# Mutating an antibody Fv against a DUF6471 domain-containing protein

Target, a DUF6471 domain-containing protein from Pseudomonadota: MPTQTEWEMKAANLLKAELKRQGVTYAQLAECIGDKEVNVRNKLSRGKFSAAFFIQSLTAIGASTVHLG

Starting Fv, numbered sequentially along each chain: VH: EVQLVESGGGVVQPGGSLRLSCVASGFTFSDYHMNWVRQAPGKGLEWVAFVWRDGSNKYYAESVRGRFTISRDDSKNTVFLQMDSLRPEDTAIYYCAKALSLEGVELGPFQFDHWGQGTLVTVSS VL: QSALTQPASVSGSPGQSITISCTGTSSDVENLLGVSWYRQHPGEAPKAIIFDVSRRASGISNRFSGSKFGNTASLTISGLQAEDEADYYCAAAVNIRRLLFGGGTKVTVL

Structure prediction before any mutation:
């Protein structure tokens, strides 16, 4: 069974991969969602963010699907 | 005191090219994203193109992608729209628009706090 | 193809309140990301009224207010005055790469 930390990093890695595929920097994502770049960097480094942040971020950068497998 | 002054409009035949310029003053140009928005005669507003404040990302409406190129020269406080392969449906007043850049605002790059007075582009045979 | 739907026209008498709707009718715009509103008097450039659903632009009277519920954003003009007669456009982002405008609403002051 994955630990809570392992689940959190999986979520962060999914969003990081999508940002890379879309060519979107952390600074650009921050401006899209009305956050600060340092907050985005911290959330993605630690994997500690809400489902709302995750959905908002994916929506803002134009991702319609996420593959968990 | 924010001012945006567009120029470069005119009459051109289909297939022709024009280059629009928008000279900015009254703010630190390099801190802000810039957009072009057009309005065909008697019609509504249509977003055309976007350039990130550092020039890194550029986005276009599907109707102009591959034909128009947005760029900026921060040393001249100017944003440009190079329009190639012009079509009659490109006939419009073209406005440049300064993006809102504030923390805590969703999609601030697409919210426009200042607009120029526009420059008319007419494409006719 | 997807567009933000606005009524073509809205009218009111001086002193009344009117509301202009802006409805995102497709999945591309139903979230109404970063809704903004612009006013355009005849022969003039657009001018910002409302940012981010409800934040008034600098210099805009508190007679103008914005709200959002579900897939519909609203601009309300209270205390209607003659200078409010203009075209009004909403805008919302599909995402970082694409912005859409509503078709515009002509406001007439009777």
């Amino acid at each position: 069974m994955p630990t809570q930390t392992e689940w959190e990093m999986k979520a962060a890695n999914l969003l990081k991969a999508e940002l890379k595929r879309q060519g979107v920097t952390y600074a650009q994502l921050a401006e899209c969602i009305g956050d600060k770049e340092v907050n985005v960097r911290n959330k993605l480094s630690r994997g500690k963010f809400s489902a709302a942040f995750f959905i908002q971020s994916l929506t803002a950068i134009g991702a319609s699907t996420v593959h968990l497998g | 005191e924010v001012q945006l002054v567009e120029s470069g409009g005119g009459v051109v035949q289909p297939g022709g090219s024009l280059r629009l310029s928008c000279v900015a003053s009254g703010f630190t140009f390099s801190d802000y994203h810039m957009n072009w928005v057009r309005q065909a005669p008697g019609k509504g507003l249509e977003w055309v193109a976007f350039v990130w404040r550092d020039g890194s990302n550029k986005y276009y409406a599907e109707s102009v992608r591959g034909r128009f190129t947005i760029s900026r020269d921060d040393s001249k406080n100017t944003v440009f729209l190079q329009m190639d392969s012009l079509r009659p449906e490109d006939t419009a007043i073209y406005y440049c628009a300064k993006a809102l850049s504030l923390e805590g605002v969703e999609l601030g790059p697409f919210q426009f706090d200042h607009w120029g007075q526009g420059t008319l582009v007419t494409v006719s045979s | 193809q997807s567009a933000l739907t606005q009524p073509a026209s809205v009218s009111g008498s001086p002193g009344q309140s009117i509301t202009i709707s802006c409805t995102g009718t497709s999945s591309d715009v139903e979230n109404l990301l970063g809704v903004s509103w612009y006013r355009q008097h005849p022969g003039e450039a657009p001018k910002a009224i409302i940012f981010d659903v409800s934040r008034r632009a600098s210099g805009i009277s508190n007679r103008f207010s914005g709200s959002k519920f579900g897939n519909t954003a609203s601009l309300t003009i209270s205390g209607l005055q003659a200078e409010d007669e203009a075209d009004y456009y909403c805008a919302a982002a599909v995402n970082i790469r694409r912005l859409l405008f509503g078709g515009g609403t002509k406001v007439t002051v009777l």

All structures and binding effects here are computed predictions, not measurements.

## Mutant 1

Heavy H33->Y/N57->S/P109->H and light R97->W span four loops. Heavy H33 (CDR-H1) hydrogen-bonds to target E31, N57 (CDR-H2) bonds to target Q28, and P109 (CDR-H3) rests against target E31. Light R97 (CDR-L3) bonds to target Q22 and the I61 backbone.

Predicted association deteriorates sharply, so the starting design remains the current lead. No reliable pose emerges, perhaps because several polar anchors change together.

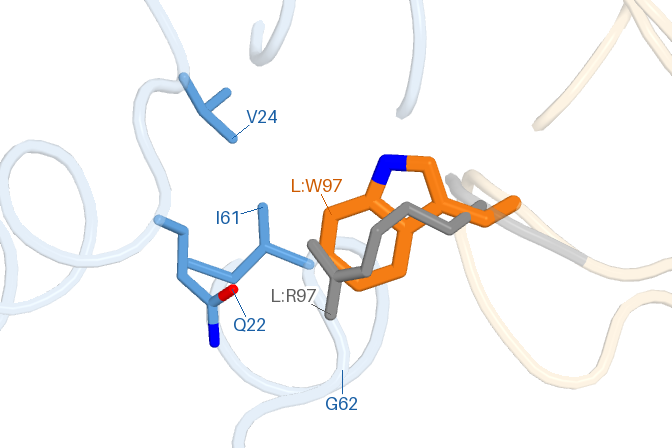
Light R97->W near target Q22 and I61, with the old side chain gray, the new one orange and target residues blue. The close-ups each come from a single predicted structure, whose polar contacts are dashed; the description keeps to bonds found in a majority of the models.

## Mutant 2

Heavy L107->M alters a CDR-H3 residue that lies against target C32 and shares a backbone hydrogen bond with it.

Predicted affinity turns out much higher, and this becomes the current lead. Methionine keeps those contacts and adds target A60. Its longer, unbranched chain probably reaches further across this nonpolar patch.

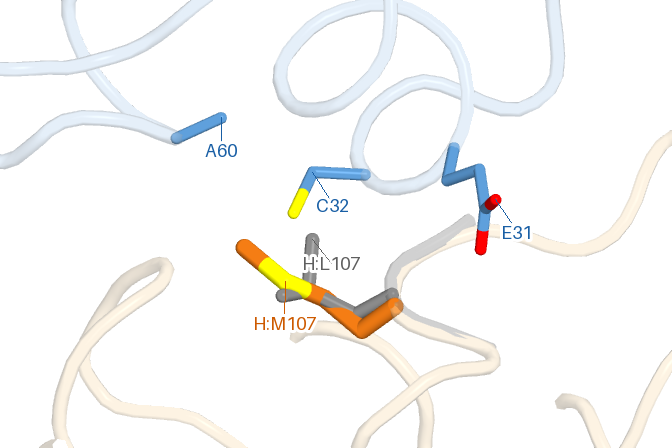
Heavy L107->M beside target E31, C32 and A60.

## Mutant 3

Heavy R53->Y/S56->D accompanies light I96->D/R97->K. In CDR-H2, R53 forms a salt bridge with target E31 and S56 bonds to target Q28. In CDR-L3, I96 touches target V24, Q28 and C32 and bonds backbone-to-backbone with A60, while R97 holds target Q22 and I61.

This binder is predicted to stick far worse than the current lead. Its placement is uncertain. Losing the salt bridge and putting charge against nonpolar residues are both plausible costs.

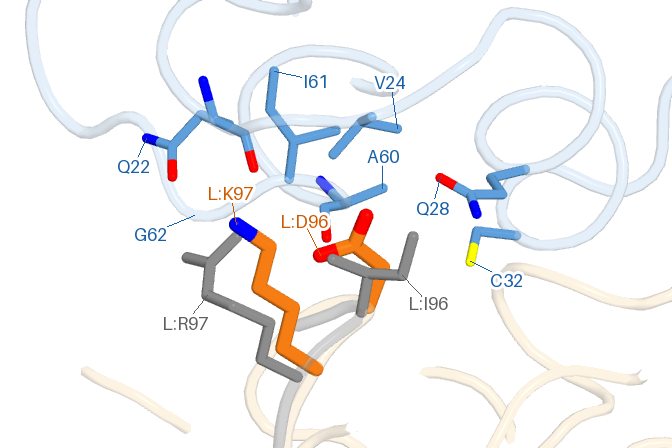
Light I96->D/R97->K overlaid on the lead's pose, near target Q22, V24, C32 and I61.

## Mutant 4

Heavy W52->G/P109->A and light L33->V/I96->V all shrink side chains. Heavy W52 (CDR-H2) covers target Q28 and E31, and heavy P109 meets E31. Light L33 (CDR-L1) grazes target T59, and light I96 contacts target V24, Q28, C32 and A60.

Modelled association weakens greatly. No dependable complex results, possibly because too much packing surface disappears.

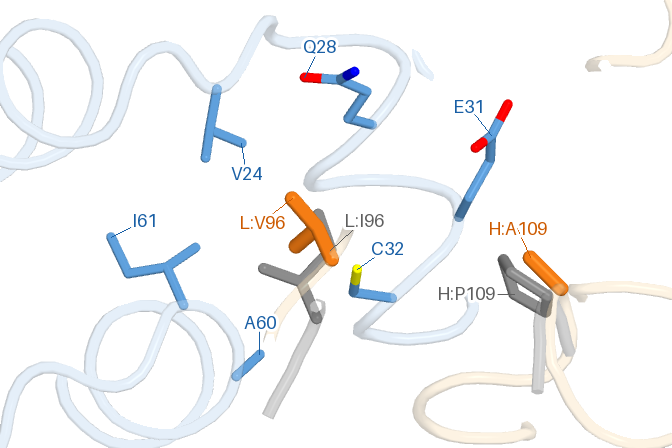
Light I96->V and heavy P109->A near target V24, E31 and C32.

## Mutant 5

Heavy W52->F/V105->E replaces the indole over target Q28 and E31, and a CDR-H3 valine that brushes target E31 and G34.

Computed affinity is far lower. The binding mode is unresolved; the smaller ring may cover too little, or the glutamate may repel target E31.

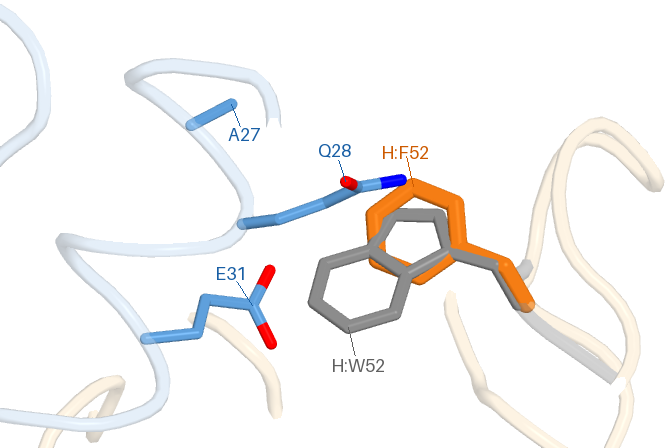
Heavy W52->F overlaid on the lead's pose, beside target Q28 and E31.

## Mutant 6

Heavy H33->S/M107->L changes the histidine bonded to target E31 and the methionine contacting target C32 and A60.

The mutant is expected to hold the target less well than the current lead. Serine makes no lasting contact, and leucine keeps C32 but misses A60. Heavy W52 gains target C32, while light I96 loses target V24. Both replacements may simply be too short.

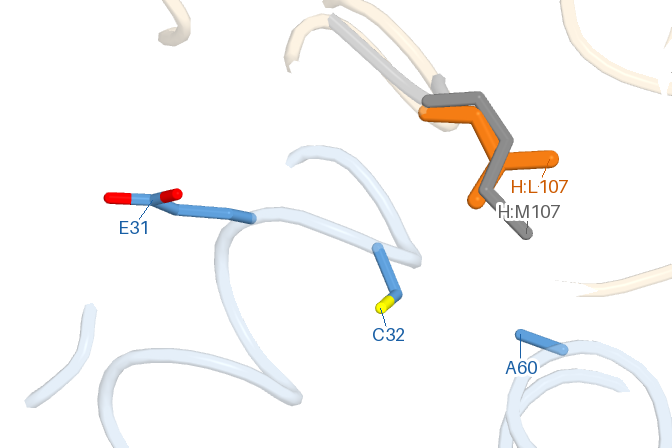
Heavy M107->L beside target C32 and A60.

## Mutant 7

Heavy N57->E/G108->T lengthens the residue bonded to target Q28 and enlarges a CDR-H3 glycine that skims target E31.

Association seems to deteriorate in the prediction. Glutamate, perhaps too long, loses the Q28 bond, and threonine still only skims E31. Gains elsewhere do not compensate: heavy E103 pairs with target K36, heavy E106 meets target I33, and heavy M107 forms a backbone bond with target E31.

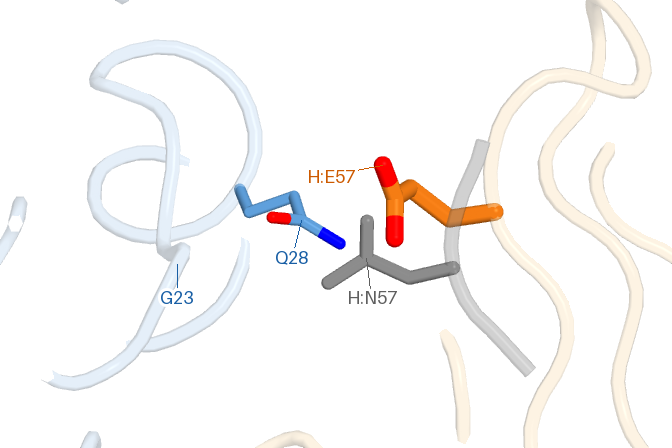
Heavy N57->E near target G23 and Q28.

## Mutant 8

Heavy S56->Y/N57->S/G108->D comes with light R97->K. Heavy S56 and N57 bond to target Q28, heavy G108 borders target E31, and light R97 links target Q22 and I61.

Predicted affinity falls steeply, with no trustworthy pose. Aspartate may repel target E31, and lysine offers fewer hydrogen-bond donors than arginine, but neither effect is isolated.

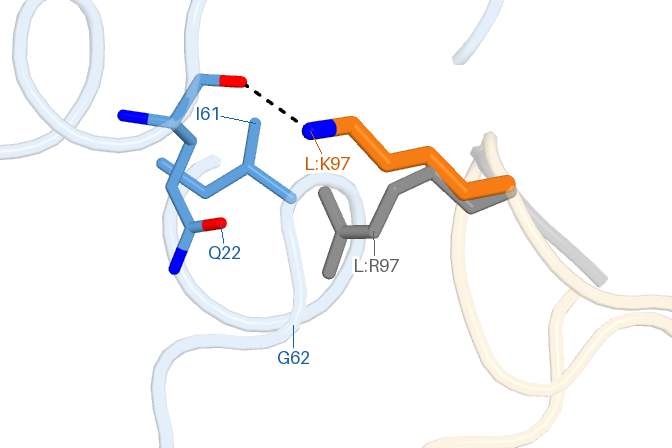
Light R97->K near target Q22, I61 and G62.

## Mutant 9

Heavy H33->F swaps the imidazole bonded to target E31 for a nonpolar ring.

This binder is modelled as sticking much worse than the current lead. Phenylalanine rests on E31 without bonding to it, and a new backbone bond between heavy G104 and target G34 does not make up the loss. The carboxylate probably needs a suitably placed donor.

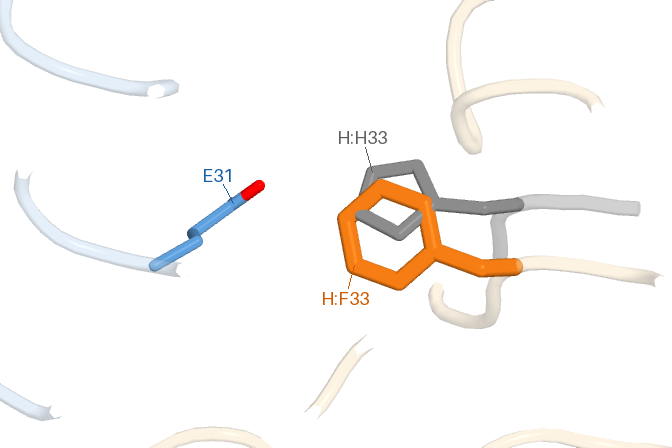
Heavy H33->F beside target E31.

## Mutant 10

Light N95->L alters the CDR-L3 residue lying against target G62.

Predicted association deteriorates markedly, and the Fv cannot be placed with confidence. The contacts do not explain why, though asparagine may help shape the loop.

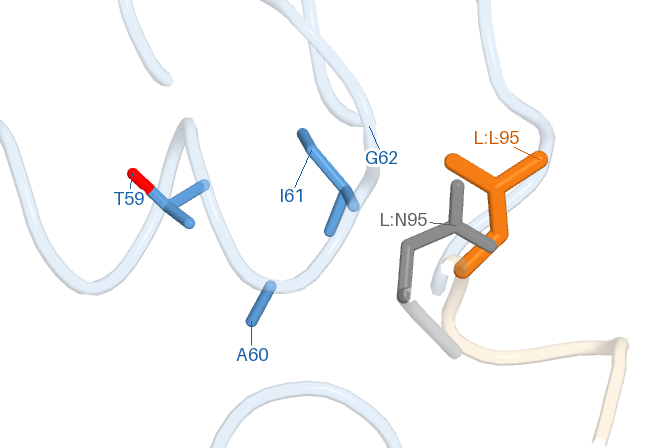
Light N95->L near target T59, A60, I61 and G62.

## Mutant 11

Heavy P109->F and light I96->M replace the proline against target E31 and the isoleucine at target V24, Q28, C32 and A60.

Computed affinity turns out higher, and both mutations enter the current lead. Phenylalanine touches target C32 as well as E31. Methionine trades target Q28 for I61 and keeps its other contacts, while heavy M107 gains a backbone bond to target E31. Fuller nonpolar packing is the likely benefit, though the credit cannot be divided.

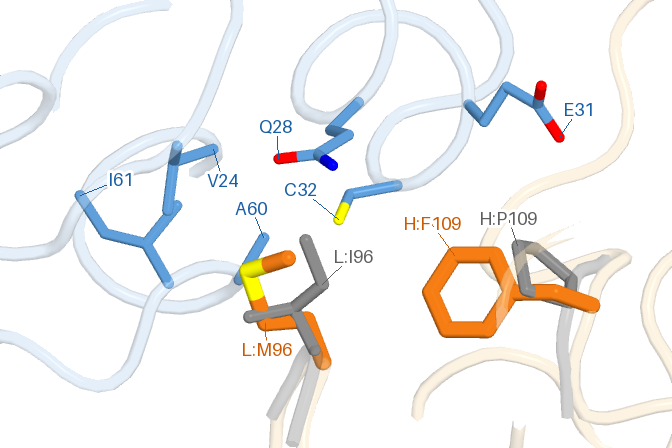
Light I96->M and heavy P109->F near target V24, E31, C32 and I61.

## Mutant 12

Heavy H33->T/W52->R/V105->E changes residues that respectively bond to, cover and graze target E31. Light N95->A trims the side chain at target G62.

Expected binding is far poorer than the current lead's. No convincing pose appears, so disruption around target E31 is only a possible cause.

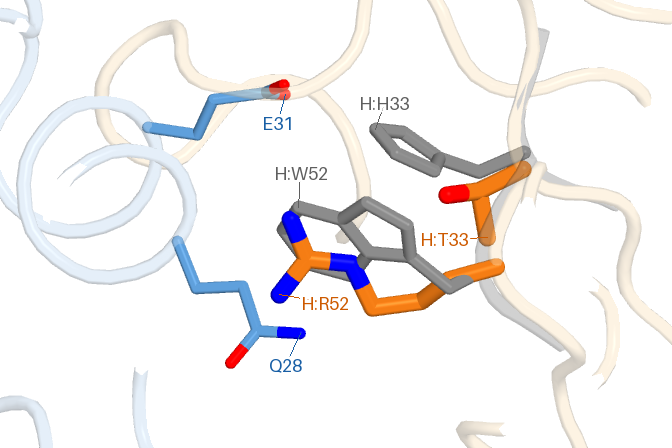
Heavy W52->R/H33->T overlaid on the lead's pose, beside target Q28 and E31.

## Mutant 13

Heavy W52->Y/R53->M/G104->R is combined with light R97->P. Heavy W52 covers target Q28 and E31, heavy R53 pairs with E31, and G104 (CDR-H3) brushes target G34. Light R97 bonds to target Q22 and I61.

Modelled association drops heavily, leaving the pose in doubt. Neither methionine nor proline can supply arginine's polar contacts, which may explain it.

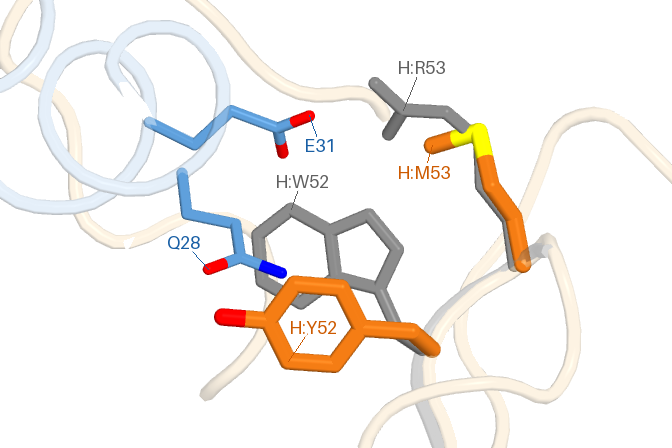
Heavy W52->Y/R53->M overlaid on the lead's pose, beside target Q28 and E31.

## Mutant 14

Heavy G108->S/F109->Y adds hydroxyls to the glycine skimming target E31 and the ring against target E31 and C32.

Predicted affinity is lower. Both positions keep their contacts, but heavy M107 loses its backbone bond to target E31, hinting at a shift in the loop.

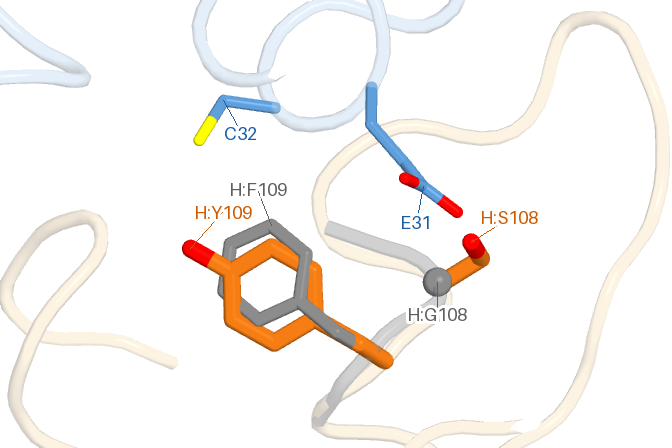
Heavy F109->Y/G108->S beside target E31 and C32.

## Mutant 15

Heavy N57->D and light N95->D turn the amides at target Q28 and G62, respectively, into carboxylates.

The binder is predicted to stick far worse than the current lead. It has no well-defined pose, and this pair alone cannot show which charge is responsible.

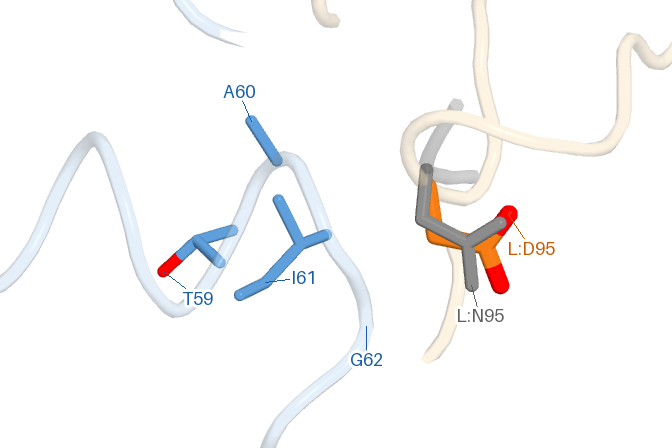
Light N95->D overlaid on the lead's pose, near target I61 and G62.

## Mutant 16

Heavy N57->D/L100->I/E106->P/F109->M mostly reworks CDR-H3. N57 bonds to target Q28, L100 has no stable contact, E106 bonds to target Q56, and F109 meets target E31 and C32.

Predicted association improves, and the whole set enters the current lead. Heavy D57 keeps the Q28 bond, and I100 still makes no steady contact. Proline exchanges the Q56 bond for packing against target I33 and may stiffen the loop. Heavy M109 touches only C32, and heavy M107 loses its backbone bond to target E31.

No mutation can be credited alone. Since aspartate is tolerated at heavy 57 here, light N95->D is the likelier problem in mutant 15.

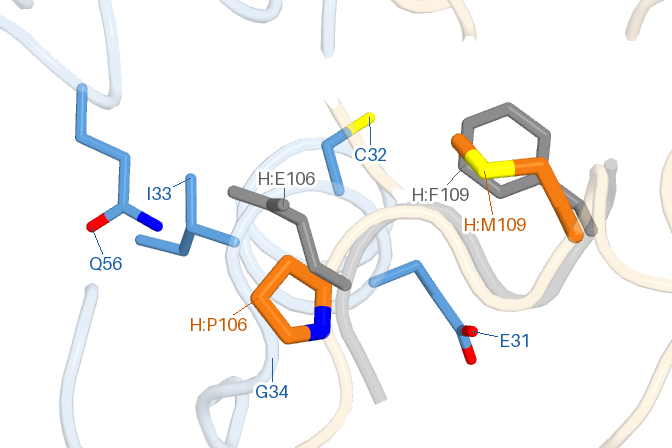
Heavy E106->P/F109->M near target E31, C32, I33 and Q56.

## Mutant 17

Heavy Y59->K (CDR-H2) and light N31->S (CDR-L1) alter residues that lightly touch target Q28 and T59, respectively.

Computed affinity turns out lower. Neither replacement keeps a steady contact, suggesting that even the interface's edge contributes.

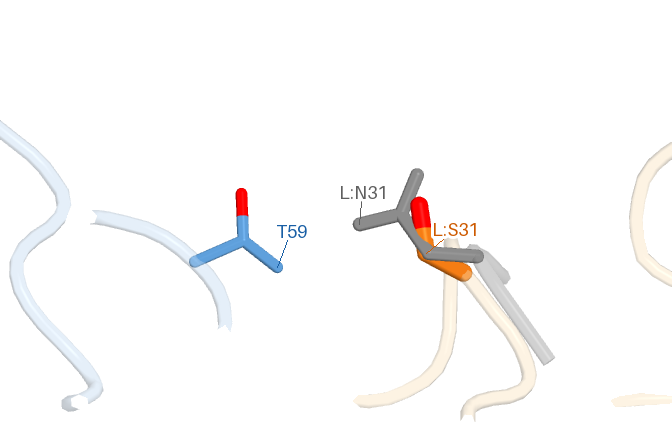
Light N31->S near target T59.

## Mutant 18

Heavy P106->W/M107->W places indoles where proline meets target I33 and methionine contacts target C32 and A60.

Modelled binding is much weaker than the current lead's. No credible pose remains; adjacent large rings probably overcrowd the site.

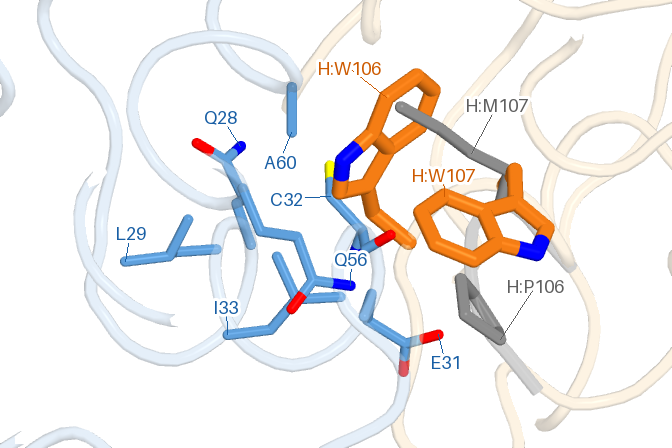
Heavy P106->W/M107->W overlaid on the lead's pose, near target C32, I33 and A60.

## The final design and what the target wants

Mutant 16 is the best overall, with a confidently modelled interface and far better predicted binding than the start. It carries heavy N57->D/L100->I/E106->P/L107->M/P109->M and light I96->M.

Final sequence: VH: EVQLVESGGGVVQPGGSLRLSCVASGFTFSDYHMNWVRQAPGKGLEWVAFVWRDGSDKYYAESVRGRFTISRDDSKNTVFLQMDSLRPEDTAIYYCAKAISLEGVPMGMFQFDHWGQGTLVTVSS VL: QSALTQPASVSGSPGQSITISCTGTSSDVENLLGVSWYRQHPGEAPKAIIFDVSRRASGISNRFSGSKFGNTASLTISGLQAEDEADYYCAAAVNMRRLLFGGGTKVTVL

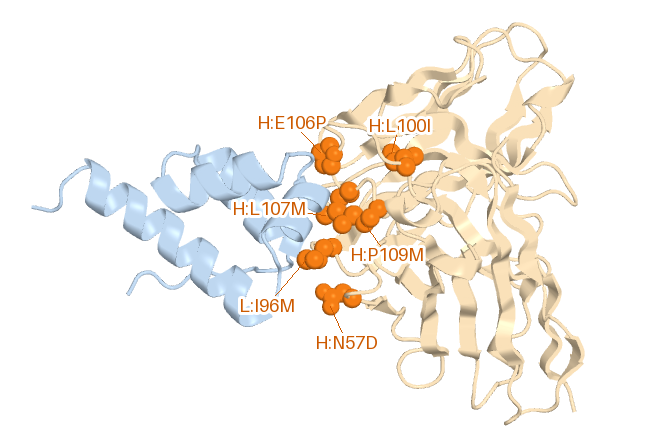
The final complex, with the target pale blue, the binder pale orange and side chains that differ from the start as orange spheres.

The predictions favor flexible nonpolar side chains over the target's helical patch of C32, A60 and I61. Methionine at heavy 107 has the clearest support. Methionines at heavy 109 and light 96, and heavy P106 against target I33, are supported only in combinations. Backbone bonds from heavy 107 to target C32 and light 96 to target A60 persist in every lead.

Around this patch, the predictions favor polar partners: heavy H33 and R53 for target E31, asparagine or aspartate at heavy 57 for target Q28, and light R97 for target Q22 and the I61 backbone. In the final model, heavy E103 also pairs with target K36, heavy W52 covers target Q28 and E31, and light L33 and N95 rest against target T59 and G62.

The clearest changes to avoid are phenylalanine at heavy 33 and leucine at light 95. Mutants that replace heavy W52, heavy R53 or light R97, enlarge heavy G108, or put tryptophans at heavy 106 and 107 are also disfavored, though those changes never appear alone.